Engineer: The target is a polyketide cyclase/dehydrase from Hyphomicrobiales, possibly a single domain of it, and the binder is a nanobody.

Target sequence: MTIYKSRIIPVSIDRDWREVYDFASIPENFQRWAAGLGRRFEQSGEEWTAEDPDGRLIRIRFSRPNEFGVLDHIVFIEEKETRNAVRVVPNGTGAEVMFTLLKAPEMKDETFAADAAAVGRDLHALKALLER

Starting nanobody: QVQLQESGGGLVQAGGSLRLSCAASGTDIEFLNMGWYRQAPGKQREWVAGINTIGKTKYADFVKGRFTISRDNAKNTVFLQMNSLKPEDTAVYYCNRYTWYDTTTNGPWGKGTQVTVSS

Folding the sequences together gives this model.
């Protein structure tokens, strides 16, 4: 098997796409809309660390700010590495934010569906915050 | 429509201080990187200082610790405290939103506020 099941989870935000990108590309702002960070979200060198709601250590490496709308980041939990591909693009006078979720080979369908729903909730929280 | 109103300029002797203000309307600056620019007669507009949404700041090399950018999101206002002013700081000063990686922006621009530093 050479291609994994995937799902693109989008949100449209009624705010200029560069403003959306500038806000979302700052790691400190991530905790204002992403629910999975539990507590103690702190910078540690080039990475960020937090405890998830279950008390596990999360390490996150964010993409550097860029002109191309790239919000990719790498999440490390218990030696597992997950690369999340995220993009912000223009959509008329606003923005489209797209999260590409890939199903790891060992992942159950119910876990994949739960992850997709969690991403959807986080993206809608970002939308609600930036449209306030 | 975004509108920007700069104020606080004036005539000051070298070594003096001024505090500039930029009141924004038509957008919520809480979600924006904000910056100051200046333009002297016959020169291109140049970036002076920036402040991101979490309060981290950047400064052009010529500032050399003399200026401090700050923001008050509740008042939708950005400030530039300018100390130890020199005649070469004479310019019209503008605020605007900017991208962190590209310090240029094409407007919209306010009228600016004139800073004149006498020797």
């Amino acid at each position: 098997m050479t291609i994994y099941k995937s799902r693109i989870i989008p949100v449209s935000i009624d705010r200029d796409w560069r403003e959306v990108y500038d806000f979302a590309s700052i790691p400190e702002n991530f905790q204002r809309w992403a629910a999975g960070l539990g507590r103690r979200f702190e910078q540690s060198g080039e990475e960020w660390t937090a405890e998830d709601p279950d008390g596990r250590l999360i390490r996150i490496r964010f993409s550097r700010p860029n002109e191309f709308g790239v919000l990719d980041h790498i999440v490390f939990i218990e030696e597992k590495e997950t690369r999340n591909a995220v993009r912000v693009v223009p959509n008329g006078t606003g923005a489209e934010v797209m999260f590409t979720l890939l199903k790891a080979p060992e992942m159950k369908d119910e876990t994949f569906a739960a992850d997709a729903a969690a991403v959807g909730r986080d993206l809608h929280a970002l939308k609600a915050l930036l449209e306030r | 429509q975004v509108q920007l109103q700069e104020s606080g300029g004036g005539l000051v002797q070298a070594g003096g201080s001024l505090r500039l203000s930029c009141a924004a309307s038509g957008t919520d600056i809480e979600f924006l990187n904000m910056g100051w620019y200046r333009q002297a007669p016959g020169k291109q507009r140049e970036w002076v200082a920036g402040i991101n949404t979490i309060g981290k700041t950047k400064y052009a090399d010529f500032v050399k610790g003399r200026f401090t950018i700050s923001r008050d999101n509740a008042k939708n206002t950005v400030f530039l405290q300018m100390n130890s002013l020199k005649p070469e700081d004479t310019a019209v000063y503008y605020c605007n939103r900017y991208t962190w990686y590209d310090t240029t922006t094409n407007g919209p621009w306010g009228k600016g506020t004139q800073v004149t530093v006498s020797s």

What is the site like?

Analyst: It is mostly helical, with charged target residues such as R18, E19, D22 and R32 alongside hydrophobic F23, L129 and L130. Loops add I26, P65 and R132. Nanobody numbering is sequential, not an antibody scheme. All structures and effects here come from comparing computed models, and none is measured.

Engineer: Each variant is compared with the parent, the best design so far. Nanobody L32 in CDR1 rests against target E19, and N52 in CDR2 against target I26. Does L32P+N52Y improve or worsen predicted binding?

Analyst: It worsens it greatly, and no reliable pose emerges. Proline may distort CDR1, or tyrosine may crowd I26.

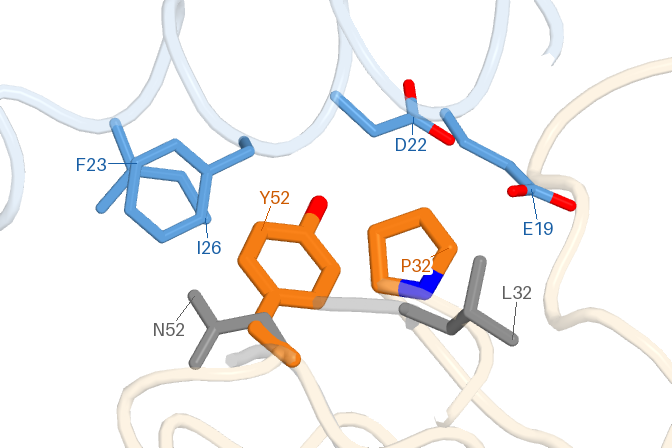
L32P+N52Y laid onto the parent's pose near target E19, D22, F23 and I26, with old side chains gray, new ones orange and target residues blue. Only one of the repeated predictions is pictured each time, with dashes for its possible hydrogen bonds; the description keeps to bonds found in a majority of the models.

Engineer: Nanobody N33 grazes target D22 and I26, while Y98 in CDR3 grazes D22. What's the verdict on N33L+Y98N?

Analyst: Unfavourable, with weaker predicted binding and an uncertain pose. Such faint original contacts offer little explanation.

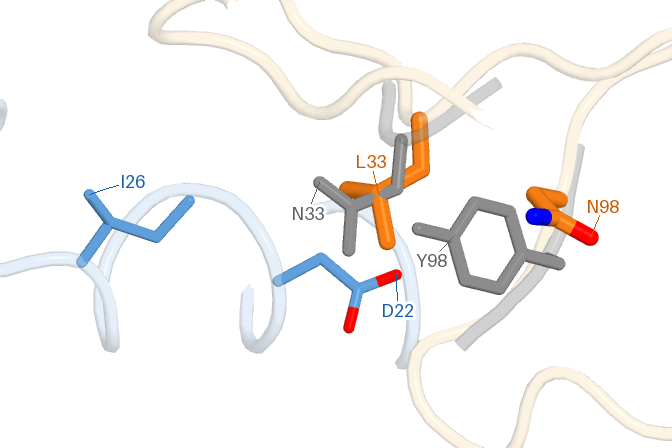
N33L+Y98N near target D22 and I26.

Engineer: Nanobody F31 lies against target R15, F23, L129 and L130, and T53 hydrogen-bonds to target N29. How does F31D+T53H fare against the parent?

Analyst: Far worse in the prediction, without a dependable pose. Aspartate puts a charge against a largely hydrophobic patch, which is probably costly, and histidine may be too large beside N29.

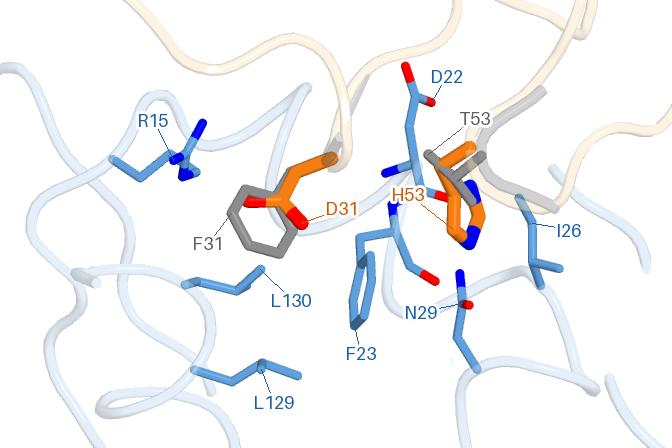
F31D+T53H laid onto the parent's pose near target R15, F23, N29, L129 and L130.

Engineer: F31W+T53W replaces the same hydrophobic contact and hydrogen bond. Which direction does predicted binding take?

Analyst: Sharply downward, and the nanobody cannot be placed with confidence. Tryptophan keeps position 31 hydrophobic, so excess bulk at either position is a plausible cause.

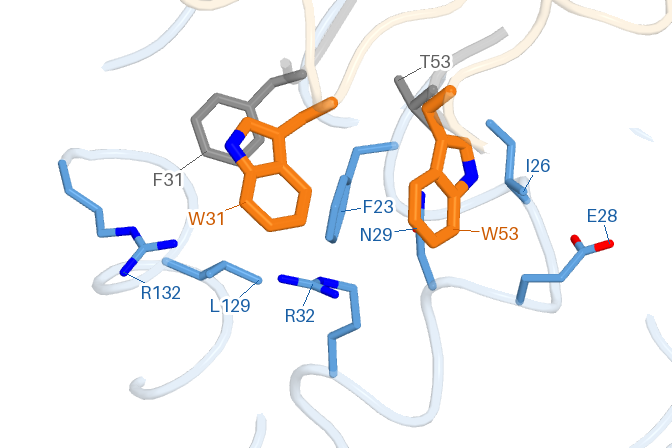
F31W+T53W near target F23, I26, N29 and L129.

Engineer: In CDR3, T99 only brushes target R18 and D22, and N106 has no steady contact. Is T99R+N106Y predicted to bind more strongly?

Analyst: Yes, it appears to, and it becomes the parent. Nanobody R99 hydrogen-bonds to the backbone of target N66, although nanobody Y101 stops packing there. Y106 lies against target R18 and E19 and hydrogen-bonds to D22. The longer side chains seem to reach underused surface, but their shares of the gain can't be separated.

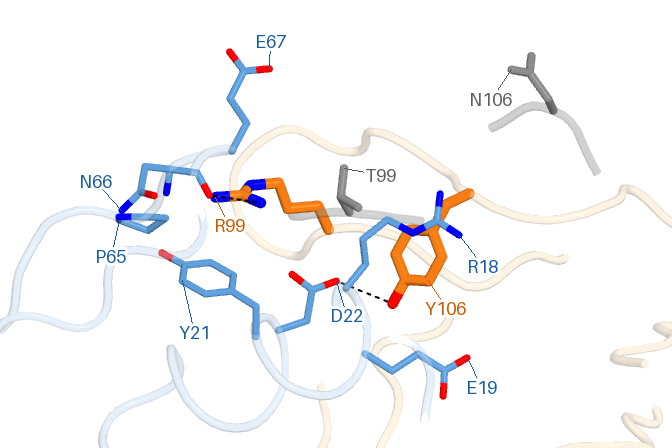
T99R+N106Y near target R18, E19, D22 and N66.

Engineer: In this parent, T53 touches target F23 as well as bonding to N29, and Y98 still skims D22. Does T53S+Y98M improve or worsen predicted binding?

Analyst: It improves it, so both mutations carry forward. S53 keeps the N29 bond without touching F23, and M98 only skims D22. Nanobody T27 gains a hydrogen bond to target E19, while F31 leaves target R15. Serine offers the hydroxyl with less bulk, perhaps letting the loops settle differently, though M98 could also contribute.

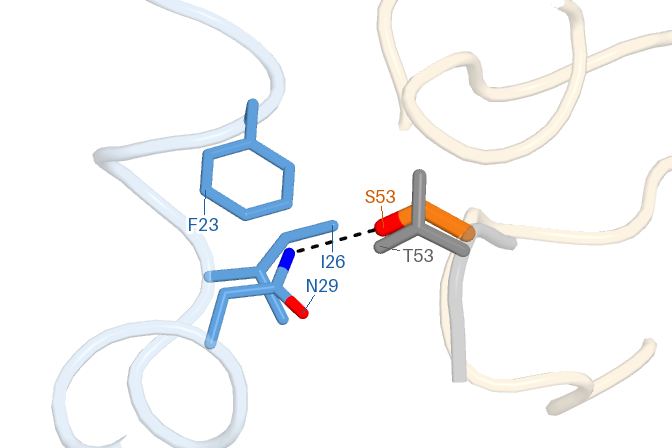
T53S near target F23, I26 and N29.

Engineer: Nanobody S53 bonds to target N29, and Y101 rests on target P65. What's the verdict on S53T+Y101D?

Analyst: Unfavourable: predicted binding weakens. Both contacts persist and nanobody R99 gains a salt bridge to target D22, but T27 loses its bond to E19. Aspartate is probably a poorer partner for proline than an aromatic ring, though the restored threonine may share the blame.

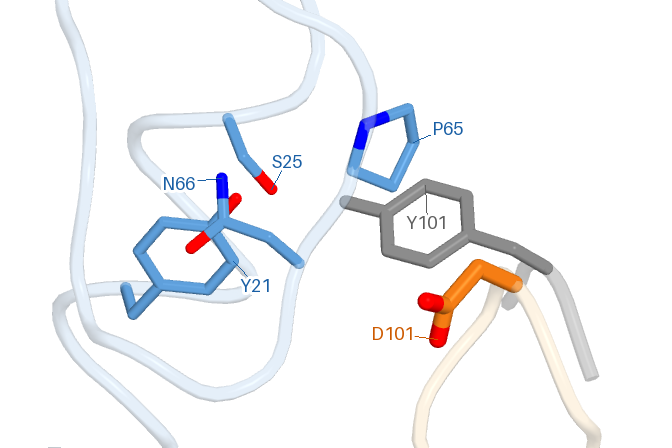
Y101D near target Y21, S25, P65 and N66.

Engineer: Next to S53 and its N29 bond, nanobody I54 contacts target I26 and E28. How does S53L+I54Y compare with the parent?

Analyst: It is predicted to fare much worse, with no trustworthy pose. Leucine removes the bonding hydroxyl, and both replacements add bulk where CDR2 may have little room.

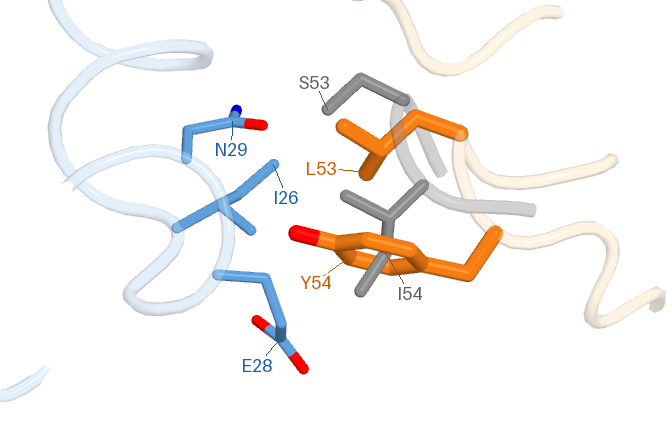
S53L+I54Y near target I26, E28 and N29.

Engineer: S53T+Y106N changes the N29 partner and the tyrosine that covers target R18 and E19 and bonds to D22. Which way does predicted binding move?

Analyst: Steeply downward. T53 still bonds to N29, but N106 retains only the R18 contact. As with S53T+Y101D, R99 gains the D22 salt bridge and T27 loses E19. The larger drop here suggests that Y106 matters, probably by combining a broad ring with a hydroxyl that reaches D22.

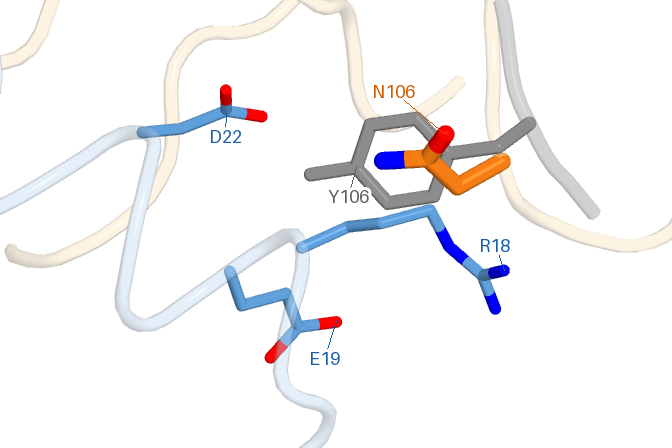
Y106N near target R18, E19 and D22.

Engineer: Nanobody F31 sits against target F23, L129 and L130, and L32 against E19. Is F31V+L32H predicted to bind more strongly?

Analyst: No, it appears to bind far more weakly. V31 touches the same residues, while H32 trades E19 for packing and a hydrogen bond with target R15. Nanobody E30 adds packing on target R32, but T27 loses bonds to R15 and E19. Valine may fill the patch poorly, or histidine may displace CDR1.

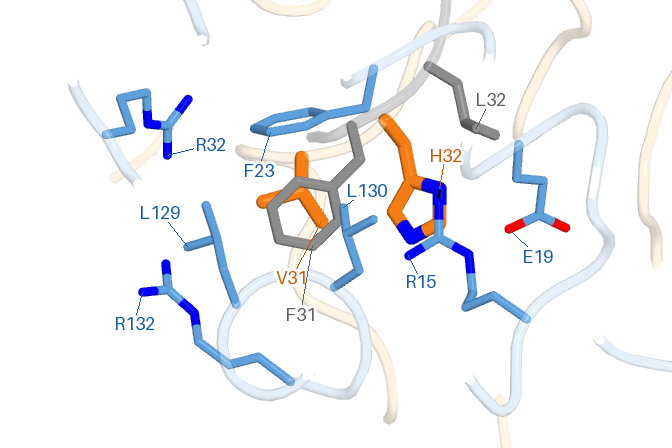
F31V+L32H near target R15, E19, F23, L129 and L130.

Engineer: Nanobody I54 touches target I26 and E28, whereas K58 has no lasting contact. Does I54A+K58I improve or worsen predicted binding?

Analyst: It improves it, giving a new parent. A54 touches only E28, and I58 stays off the target. Nanobody W100 now rests on I26, while K56 loses its salt bridge to E28. A smaller residue at 54 may let the nanobody seat better, although an indirect effect of I58 is possible.

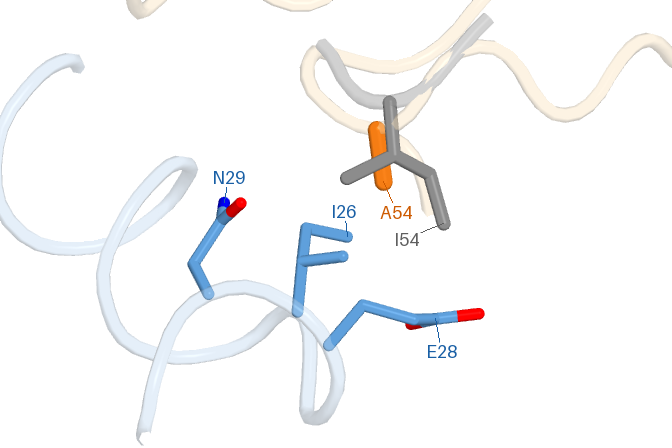
I54A near target I26, E28 and N29.

Engineer: F31 still meets target F23, L129 and L130, while T103 and T105 in CDR3 make no steady contact. What's the verdict on F31L+T103N+T105A?

Analyst: Favourable: predicted binding improves, and all three carry forward. L31 keeps those hydrophobic partners, and N103 and A105 remain out of steady contact. Nanobody R99 now lies against target R18 and D22 and forms a salt bridge with D22, while T27 loses its bonds to R15 and E19. Leucine may fit the patch better, or the other mutations may reshape CDR3.

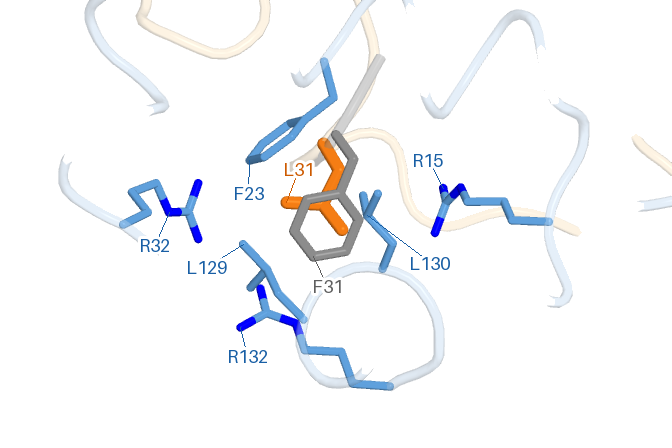
F31L near target F23, L129 and L130.

Engineer: Nanobody L31 occupies that patch, and R99 pairs with target D22 while lying close to the like-charged R18. How does L31V+R99F fare?

Analyst: Far worse in the prediction. V31 no longer reaches L129, and F99 touches R18 but gives up D22. Nanobody W100 loses target P65, and Y106 loses hydrogen bonds to the backbone of R18 and E19. Removing the charge repulsion apparently cannot offset a shorter side chain at 31 and the lost salt bridge.

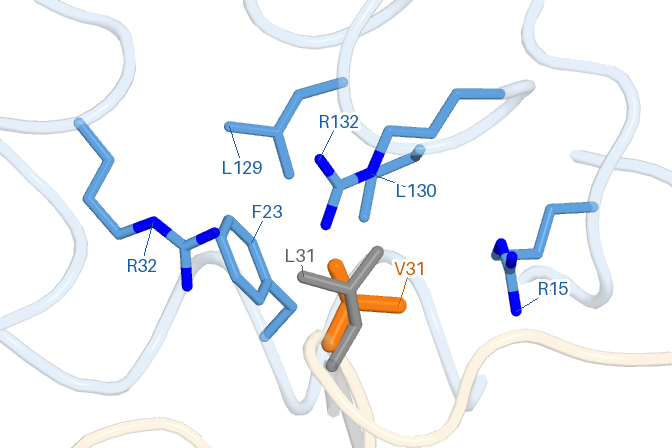
L31V near target F23, L129 and L130.

Engineer: Nanobody N33 brushes target D22 and I26, S53 bonds to N29, and Y101 now spans P65, N66 and E67. For N33K+S53H+Y101E, what is the direction of predicted binding?

Analyst: Strongly downward, with no settled pose. Glutamate could be repelled by target E67, and lysine or histidine could crowd the interface. Any of them might be responsible.

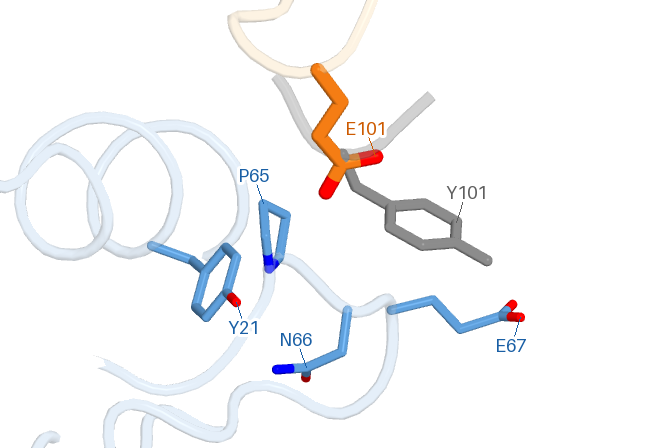
Y101E near target Y21, P65, N66 and E67.

Engineer: Nanobody N33 and M98 both lightly touch target D22, and N33 also grazes I26. Is N33M+M98H predicted to bind more strongly?

Analyst: No, it appears much weaker. M33 has no steady contact, and H98 only grazes D22. Nanobody R99 stops packing on D22 and moves away from R18, and W100 leaves I26. These positions may help arrange CDR3 despite making little contact themselves.

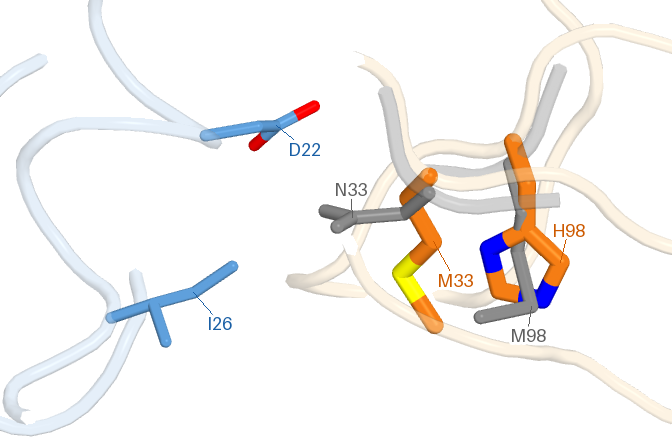
N33M+M98H near target D22 and I26.

Engineer: Nanobody E30 forms salt bridges with target R32 and R132, and R99 lies against R18 and pairs with D22. Does E30D+R99I improve or worsen predicted binding?

Analyst: It worsens it greatly. D30 keeps both salt bridges and adds a backbone hydrogen bond to R32, but I99 hardly reaches R18 or D22. Nanobody T27 regains target R15, while L32 loses E19, W100 loses P65 and Y101 loses E67. Losing arginine seems the likelier cause, though the shorter acid could also shift the pose.

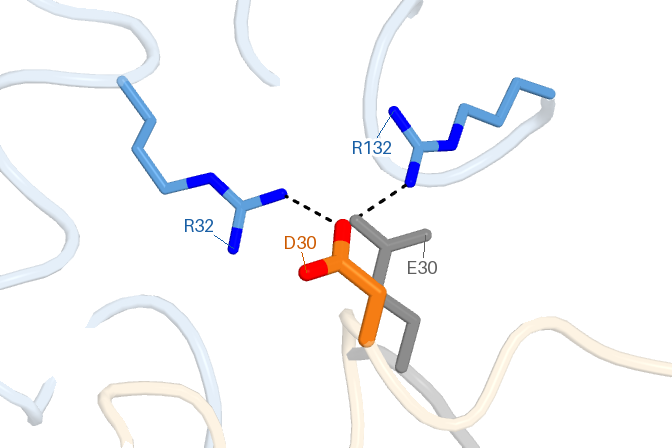
E30D near target R32 and R132.

Engineer: Which design comes out best overall?

Analyst: The one carrying F31L+T53S+I54A+K58I+Y98M+T99R+T103N+T105A+N106Y. It is predicted to bind far better than the start, with a confidently modelled interface.

Final nanobody: QVQLQESGGGLVQAGGSLRLSCAASGTDIELLNMGWYRQAPGKQREWVAGINSAGKTIYADFVKGRFTISRDNAKNTVFLQMNSLKPEDTAVYYCNRMRWYDNTAYGPWGKGTQVTVSS

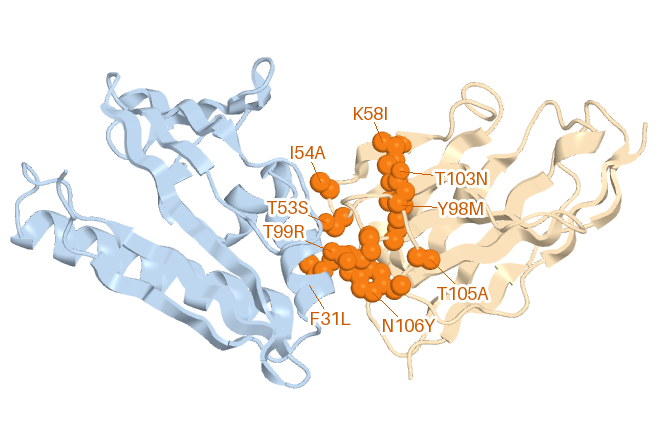
The final complex, with the target pale blue, the nanobody pale orange and side chains that differ from the start as orange spheres.

Engineer: What does this target want from a binder?

Analyst: In CDR1, the predictions favour an acid at 30 for target R32 and R132, a substantial hydrophobic residue such as leucine at 31 for F23, L129 and L130, and L32 against E19. In CDR2, they favour compact side chains: N52 on target I26, a hydroxyl at 53 for N29, and alanine at 54 beside E28.

In CDR3, the favoured design pairs R97 with target E19 and R99 with D22. Aromatics supply broad contact, with W100 on target I26 and P65, Y101 along P65 to E67, and Y106 across R18, E19 and D22.

The predictions disfavour variants with bulky residues at nanobody positions 52 to 54, valine, aspartate or tryptophan at 31, acids at 101, or replacements for L32, N33, R99 or Y106. Every mutation comes with at least one other, so these preferences are inferred from combinations.